# Substitutions in a minibinder against a CAP-Gly protein

The target is a CAP-Gly domain-containing protein from Protostomia, and the sequence used here may be a single domain of it. Its binding site combines a set of strands with the loops around them. Nothing here comes from a binding experiment: all structures and outcomes are computed.

Target sequence: MSGQGSKAGTLKYRGTTEFAPGDWCGVELDEPVGKNDGSVEGVRYFKCEPKFGLFAPAHKLSKSPSSRRPSTMSDPPAAWICP

Starting minibinder, 94 residues: SPEAAARELLDRYDVSQLQAAFSDSDLERLERLAERDPERARRIFERRLRRLIRRTKSPRVRRRQRRFLREVRRVSIRVVIRLIREELAEVVVN

Computed backbone of the complex, before any changes:
Amino acid sequence: MSGQGSKAGTLKYRGTTEFAPGDWCGVELDEPVGKNDGSVEGVRYFKCEPKFGLFAPAHKLSKSPSSRRPSTMSDPPAAWICP
Amino acid sequence: SPEAAARELLDRYDVSQLQAAFSDSDLERLERLAERDPERARRIFERRLRRLIRRTKSPRVRRRQRRFLREVRRVSIRVVIRLIREELAEVVVN
């Protein structure tokens, strides 16, 4: 068992979710080592093959250092943020 | 087996949501505690999960979280924490 295993994939969703508080990212993994197909508890966030989808809090994601990353422009829709 | 029982449980639930209740270091400390004092590790795990449930707005999700809380009592806390850590590995995006 590795204490530093990592999973690689492509960001497919950024925002809030119904399954937990906080800011989340949905990732389509390169291998079937995830938990879902882009949906959780009947709510669709993105679409991928089963076991390729995984959600993580936005602050836990790492970007590949080998690619120049543009600034992320994703924000939650304003209608859901307003108090 | 204890491992098989815990894996079956974790297949029925998306444990990604537990990251709202536990950081990676929280789980690491809890796994180490479970080696020495599994009852205390279980009490801490369940307390943090109950706090997550109170913060979850969807009634459907809350019901499944409560079901997970009941079912996790039937498996070894040492094994289930180890397996959760394996499933919540660091994610790298392109």
């Amino acid at each position: 068992m590795s204490g530093q295993g990592s999973k690689a994939g492509t960001l497919k969703y950024r925002g809030t979710t119904e399954f937990a508080p906080g800011d989340w990212c949905g990732v389509e993994l390169d291998e079937p080592v995830g938990k879902n197909d882009g949906s959780v508890e009947g709510v669709r966030y993105f679409k991928c093959e089963p076991k390729f989808g995984l959600f993580a809090p936005a602050h836990k994601l790492s970007k590949s250092p080998s690619s120049r990353r543009p600034s992320t422009m994703s924000d939650p829709p304003a209608a859901w943020i307003c108090p | 087996s204890p491992e098989a029982a815990a894996r079956e449980l974790l297949d029925r639930y998306d444990v990604s949501q537990l990251q709202a209740a536990f950081s990676d270091s929280d789980l690491e400390r809890l796994e180490r505690l479970a080696e020495r004092d599994p009852e205390r590790a279980r009490r801490i795990f369940e307390r943090r999960l109950r706090r997550l449930i109170r913060r979850t707005k969807s009634p459907r999700v809350r019901r499944r979280q409560r079901r997970f809380l009941r079912e996790v009592r039937r498996v070894s806390i040492r094994v289930v924490i180890r397996l959760i850590r394996e499933e919540l590995a660091e994610v790298v995006v392109n």

The binder's helices face target loop residues F19, P21, K35 and E41, along with F55 and K60. Its C-terminal strand pairs with target K7 and G9 on one side and S62 and S64 on the other. Each variant is made from the running best, initially the starting design.

## R82K

Binder R82, in helix 6, only grazes target M1. With R82K, the binder is predicted to be a comparable hit to the running best, which stays unchanged. The lysine holds no steady contact, suggesting that neither side chain contributes much.

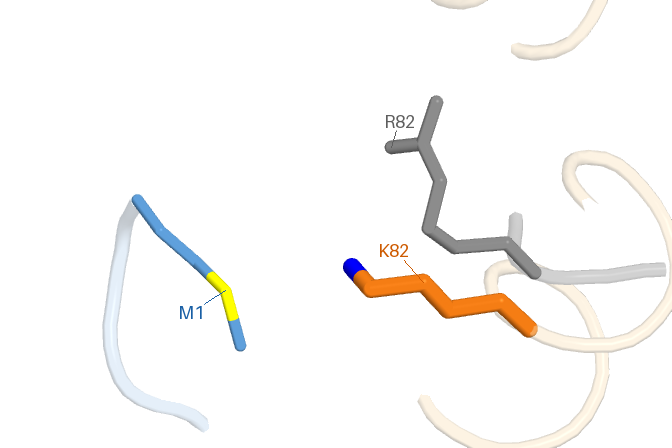
R82K near target M1, with the old side chain in gray, the new one in orange and the target in blue. Each close-up shows one of several predicted models, with close polar atoms joined by dashes; the text counts only contacts that most of the models share.

## V91W

Binder strand residue V91 rests against target V27 and L61 and pairs with the S62 backbone. The predicted effect of V91W is weaker binding, and it is dropped. The variant has no reliable placement on the target, plausibly because the indole is too large for this hydrophobic patch.

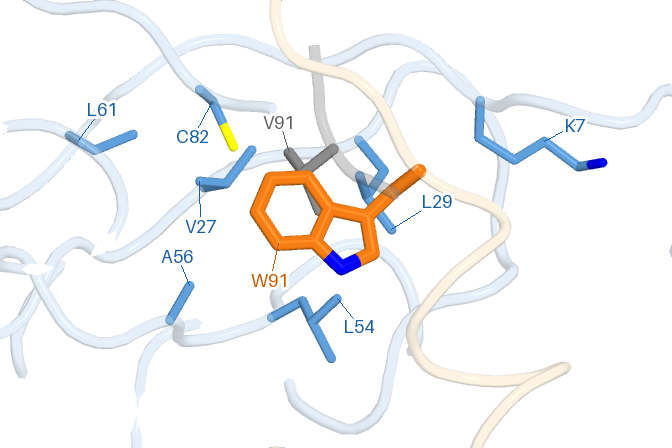
V91W among target V27, L29, L54 and L61.

## D14R, R55K and A89I

Binder loop residue D14 touches target K35 and hydrogen-bonds to N36, R55 in helix 4 lies against target P21, and loop residue A89 brushes target G5 and S6. The calculations indicate that D14R, R55K and A89I together strongly disfavor complex formation, so none is kept. No dependable bound structure emerges. Repulsion between R14 and target K35 is possible, but the substitutions cannot be separated.

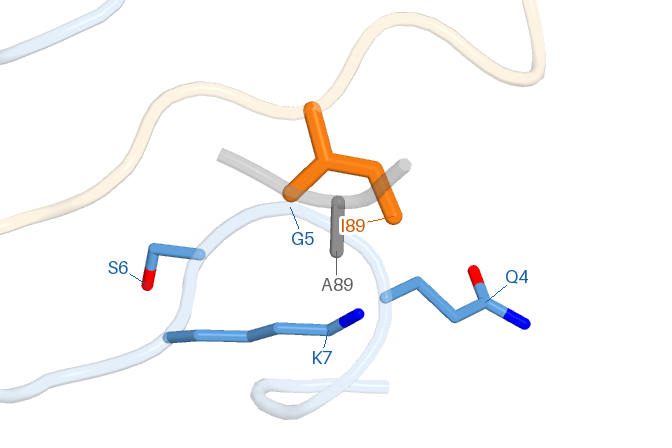
A89I beside target Q4, G5, S6 and K7.

## E90S

Binder E90, in the loop before the strand, makes backbone hydrogen bonds with target G5 and K7 and also bonds to S62. The E90S variant is predicted to engage the target about as strongly as the running best and is not adopted. Serine retains only the K7 backbone bond, so the others appear dispensable.

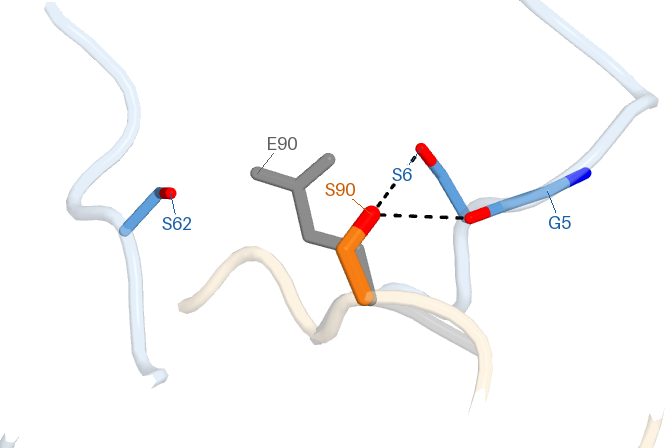
E90S with target G5, S6 and S62.

## V92I

Binder strand residue V92 pairs with the backbone of target K7 and G9 and touches S64. Once V92I is made, the modelled interaction is roughly preserved, and valine stays. Isoleucine makes the same contacts, so its extra carbon seems to add little.

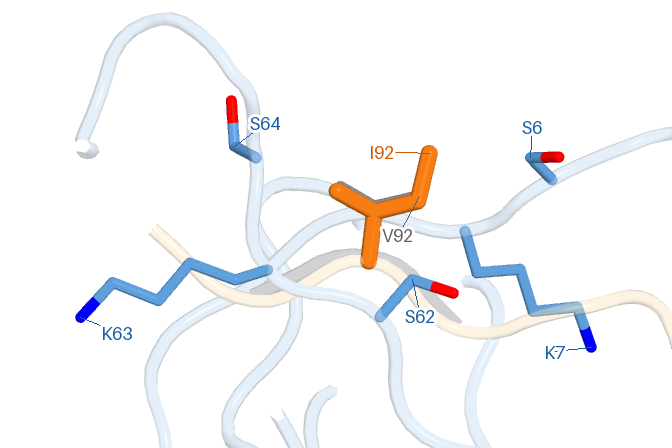
V92I near target K7, S62 and S64.

## Q19K

Binder Q19, in helix 2, lies against target P57 and K60 and hydrogen-bonds to K60 and the F55 backbone. The Q19K variant is expected to lose a great deal of affinity and is discarded. Its bound position is uncertain. Lysine's side chain cannot accept hydrogen bonds and would bring positive charge next to target K60, either of which could explain the loss.

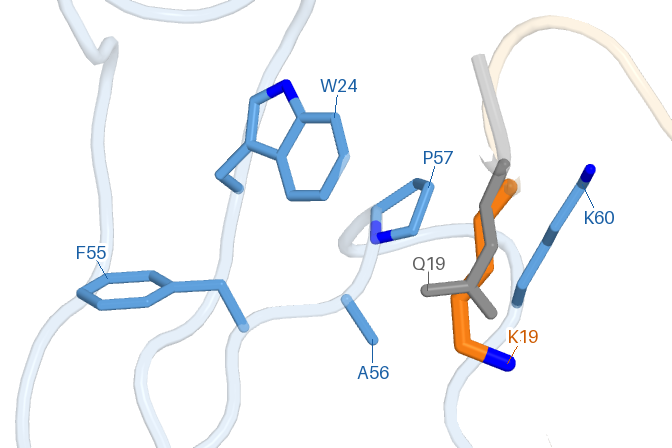
Q19K facing target F55, P57 and K60.

## R55M

Binder R55, in helix 4, leans on target P21. With R55M, the binder is predicted to be a stronger hit and becomes the running best. Methionine keeps the contact and probably suits the nonpolar proline ring better than a charged side chain does. Nearby, binder T56 reaches target F19 and binder S58 gains a backbone bond with target E18, although binder D14 loses its bond to target N36.

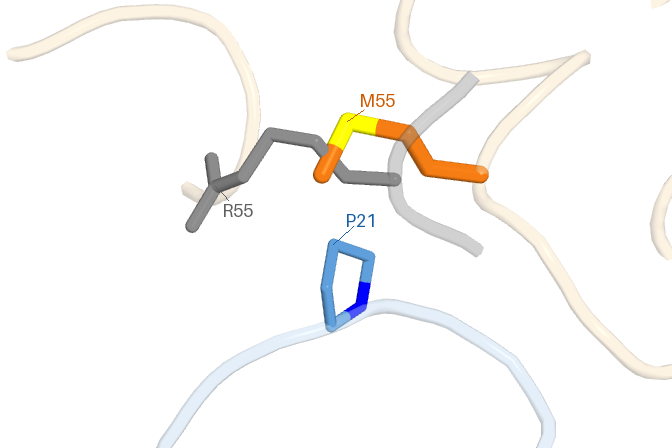
R55M against target P21.

## V91I

Binder V91 points from the strand toward target V27 and L61. The expected effect of V91I is stronger binding, and it joins M55 in the running best. Isoleucine keeps these contacts and the S62 pairing, and adds a backbone bond with target K60. Taken with V91W, this suggests room for a little more hydrophobic bulk, though not for a large ring.

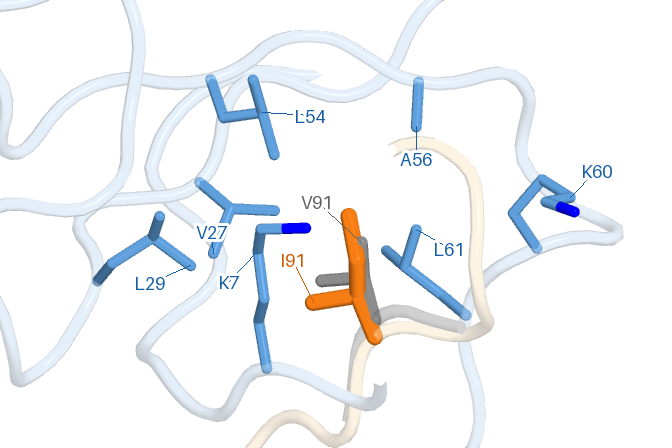
V91I among target V27, L54, K60 and L61.

## Y13H, R64I and L88M

Binder Y13, in a loop, and L88, in helix 6, hydrogen-bond through their backbones to target K35 and K60, respectively. Binder R64, in helix 5, forms a salt bridge with target E41. The calculations indicate that Y13H, R64I and L88M together strongly disfavor the complex, and they are dropped. The backbone bonds survive and I64 still touches E41, but the salt bridge is gone. That loss is a plausible cause, though no variant isolates it.

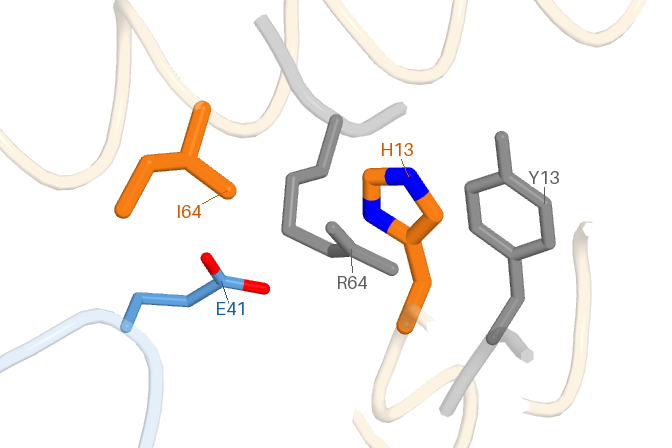
R64I and Y13H, shown with target E41.

## V92I alongside M55 and I91

Binder V92 still pairs with target K7 and G9 and touches S64. The V92I variant is now predicted to engage the target less strongly than the running best, so valine remains. The backbone pairing holds, but the S64 contact disappears. Since this substitution is predicted to be neutral in the starting design, its effect seems to depend on context, perhaps on the neighboring I91.

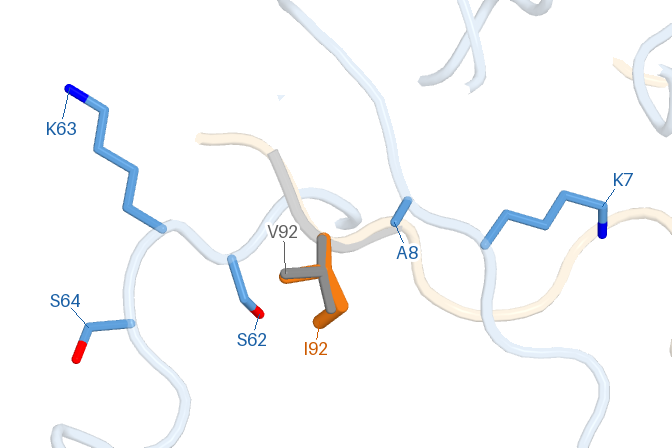
V92I beside target K7, A8, S62 and S64.

## V93I

Binder strand residue V93 contacts target G9, V27 and L61 and pairs with S62 and S64. Once V93I is made, the computed interaction is essentially preserved, and the running best stands. Isoleucine keeps all of these and also reaches target K63, apparently to little benefit.

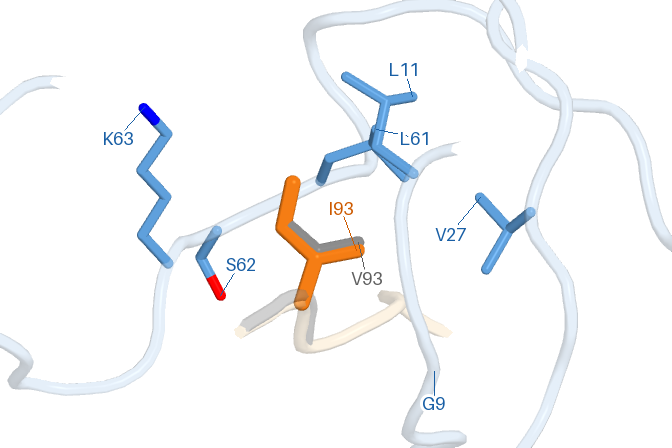
V93I with target G9, V27, L61 and K63.

## Q17P, V61A and E90P

Binder Q17 in helix 2 and V61 in helix 5 both touch target F19, and V61 also meets target E41. Binder loop residue E90 bonds to the target K7 backbone. The variant carrying Q17P, V61A and E90P is expected to gain affinity, and all three enter the running best.

P17 and A61 still touch F19, A61 no longer reaches E41, and P90 keeps the K7 bond. Binder S58 and Q65 gain hydrogen bonds to the backbones of target E18 and F19, respectively. The prolines may stiffen the binder, and alanine may let that target loop settle closer, but the credit belongs to the set.

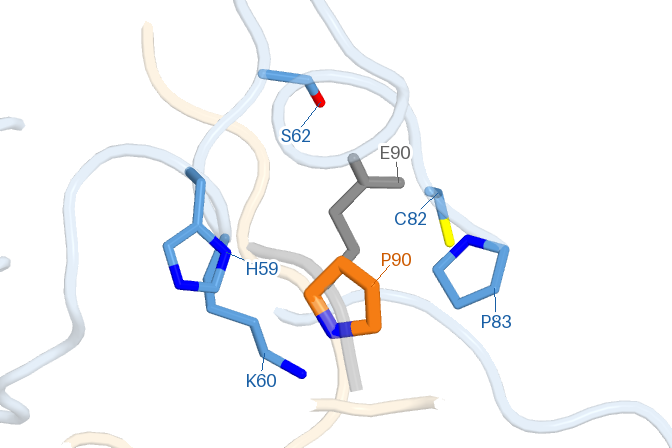
E90P near target H59, K60 and S62.

## D14W

Binder loop residue D14 sits against target K35. With D14W, the binder is predicted to be a far weaker hit, so aspartate stays. Tryptophan touches target F19, K35, V40 and F55, yet backbone bonds from binder L10 to target K35 and from binder E87 to target K7 are lost. The ring may displace its neighbors, and it removes a negative charge beside the lysine.

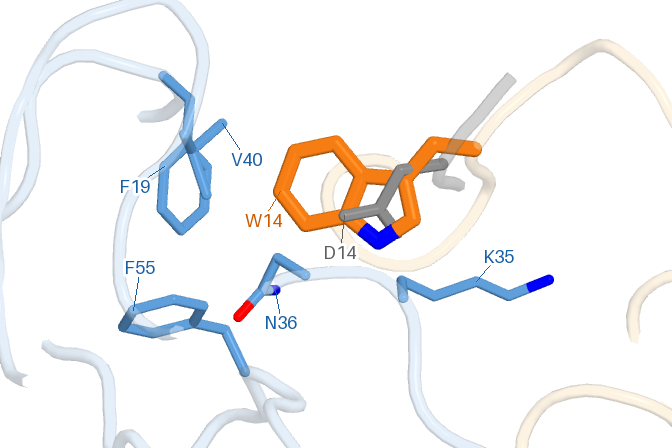
D14W among target F19, K35, V40 and F55.

## D24F

Binder D24, in helix 3, forms a salt bridge with target K60. The computed effect of D24F is much weaker binding, and it is rejected. Phenylalanine finds no lasting contact, and binder I91 loses its backbone bond with K60. The charge pair appears important and may also hold K60 in position.

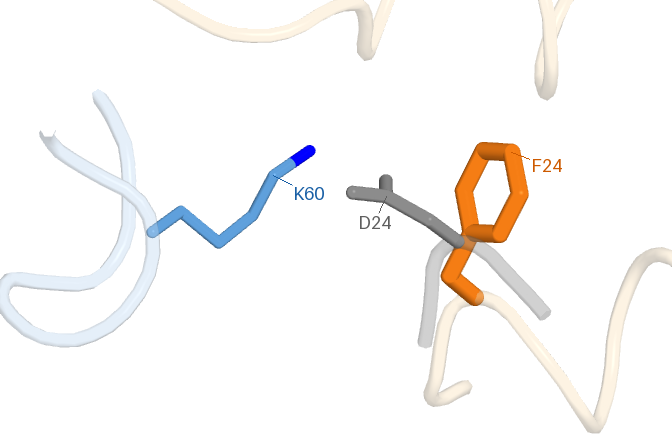
D24F opposite target K60.

## M55V

Binder M55 extends from helix 4 to target P21. The calculations indicate that M55V disfavors complex formation, so methionine is retained. Valine still touches P21, but binder A20 no longer does, and the backbone bonds with target E18 and K60 made by binder S58 and I91 lapse, despite gains elsewhere. Being nonpolar seems insufficient here; methionine's reach and better fit in a helix probably matter too.

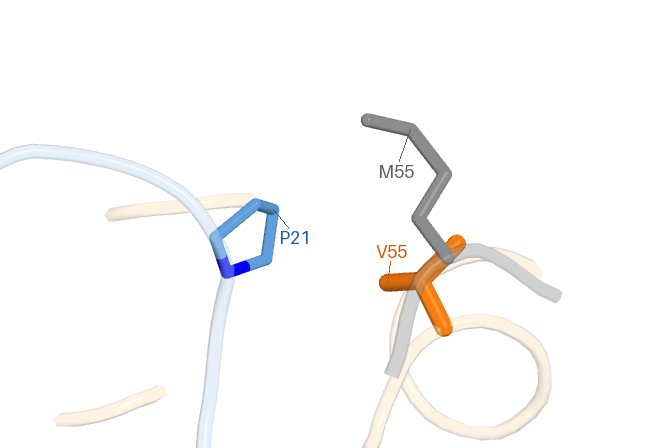
M55V next to target P21.

## A89P

Binder loop residue A89 makes only glancing contact with target G5 and K60. The A89P variant is predicted to engage the target less strongly than the running best and is set aside. Proline meets target K7, but among other shifts, binder E87 loses its backbone bond to that residue. A proline directly before P90 may overconstrain the approach to the strand.

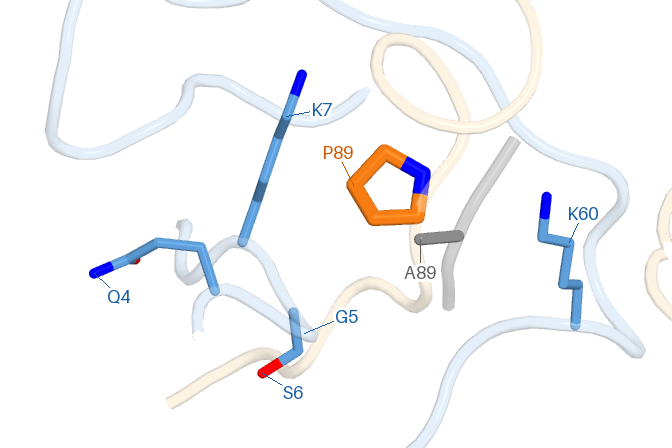
A89P near target G5, K7 and K60.

## A61D

Binder A61, in helix 5, touches target F19. Once A61D is made, the modelled interaction stays about as it is in the running best, which keeps alanine. Aspartate contacts both F19 and target E41. Any repulsion from E41 may be offset by new contacts, such as a hydrogen bond from binder T56 to the F19 backbone.

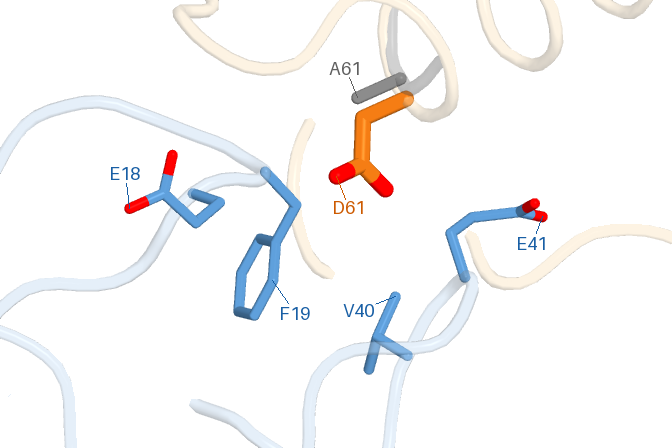
A61D with target E18, F19, V40 and E41.

## A20M, L88D and V92D

Binder A20, in helix 2, touches target P21, and the backbone of L88, in helix 6, bonds to target K60. Binder strand residue V92 pairs with target K7 and G9 and contacts S64. The variant with A20M, L88D and V92D is expected to lose much of its affinity and is not kept.

M20 shifts to target W24 and P57, D88 forms a salt bridge with K60, and D92 trades the S64 contact for hydrogen bonds to target S6 and S62. Meanwhile binder Q19 loses its packing against P57 and K60. Crowding by methionine or the cost of stripping water from the aspartates could be responsible, but the contacts do not settle it.

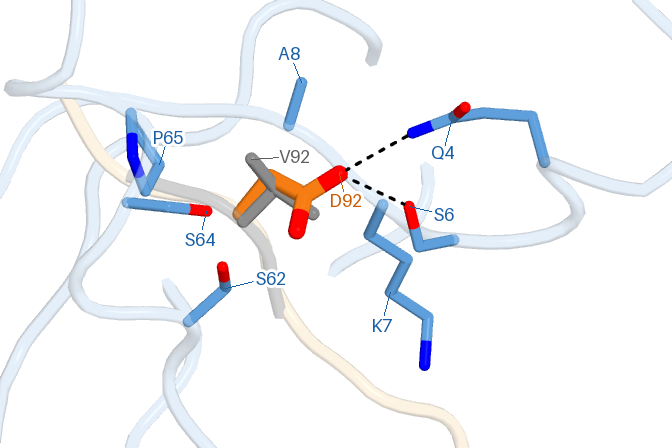
V92D among target S6, K7, S62 and S64.

## The final design

The overall best carries Q17P, R55M, V61A, E90P and V91I. It is predicted to bind far better than the starting design, and its interface is modelled with confidence.

Final sequence: SPEAAARELLDRYDVSPLQAAFSDSDLERLERLAERDPERARRIFERRLRRLIRMTKSPRARRRQRRFLREVRRVSIRVVIRLIREELAPIVVN

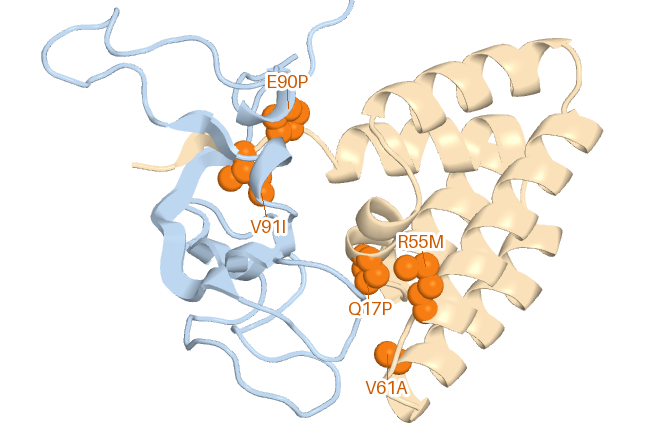
The final complex, with the target in pale blue, the binder in pale orange and the side chains that differ from the start as orange spheres.

## What this target wants from a binder

The predictions favor backbone pairing from binder positions 90 to 94 with target K7, G9, K60, S62 and S64. Position 91 does best with isoleucine against target V27, L54 and L61, while valine suffices at 92 and 93. At target P21, the long, flexible, nonpolar binder M55 is preferred over arginine or valine. Binder P17 and A61 around target F19 are favored as a set with P90, though 61 also tolerates aspartate.

The predictions also favor complementary partners for the target's charges: acidic D24 and neutral, polar Q19 at target K60, small acidic D14 at target K35 and, less certainly, basic R64 at target E41. They argue against large aromatics at binder positions 14, 24 and 91, lysine at 19, proline at 89 and, in the improved binder, isoleucine at 92. Added contacts are not reliably favored when they come at the expense of existing backbone bonds or charge complementarity.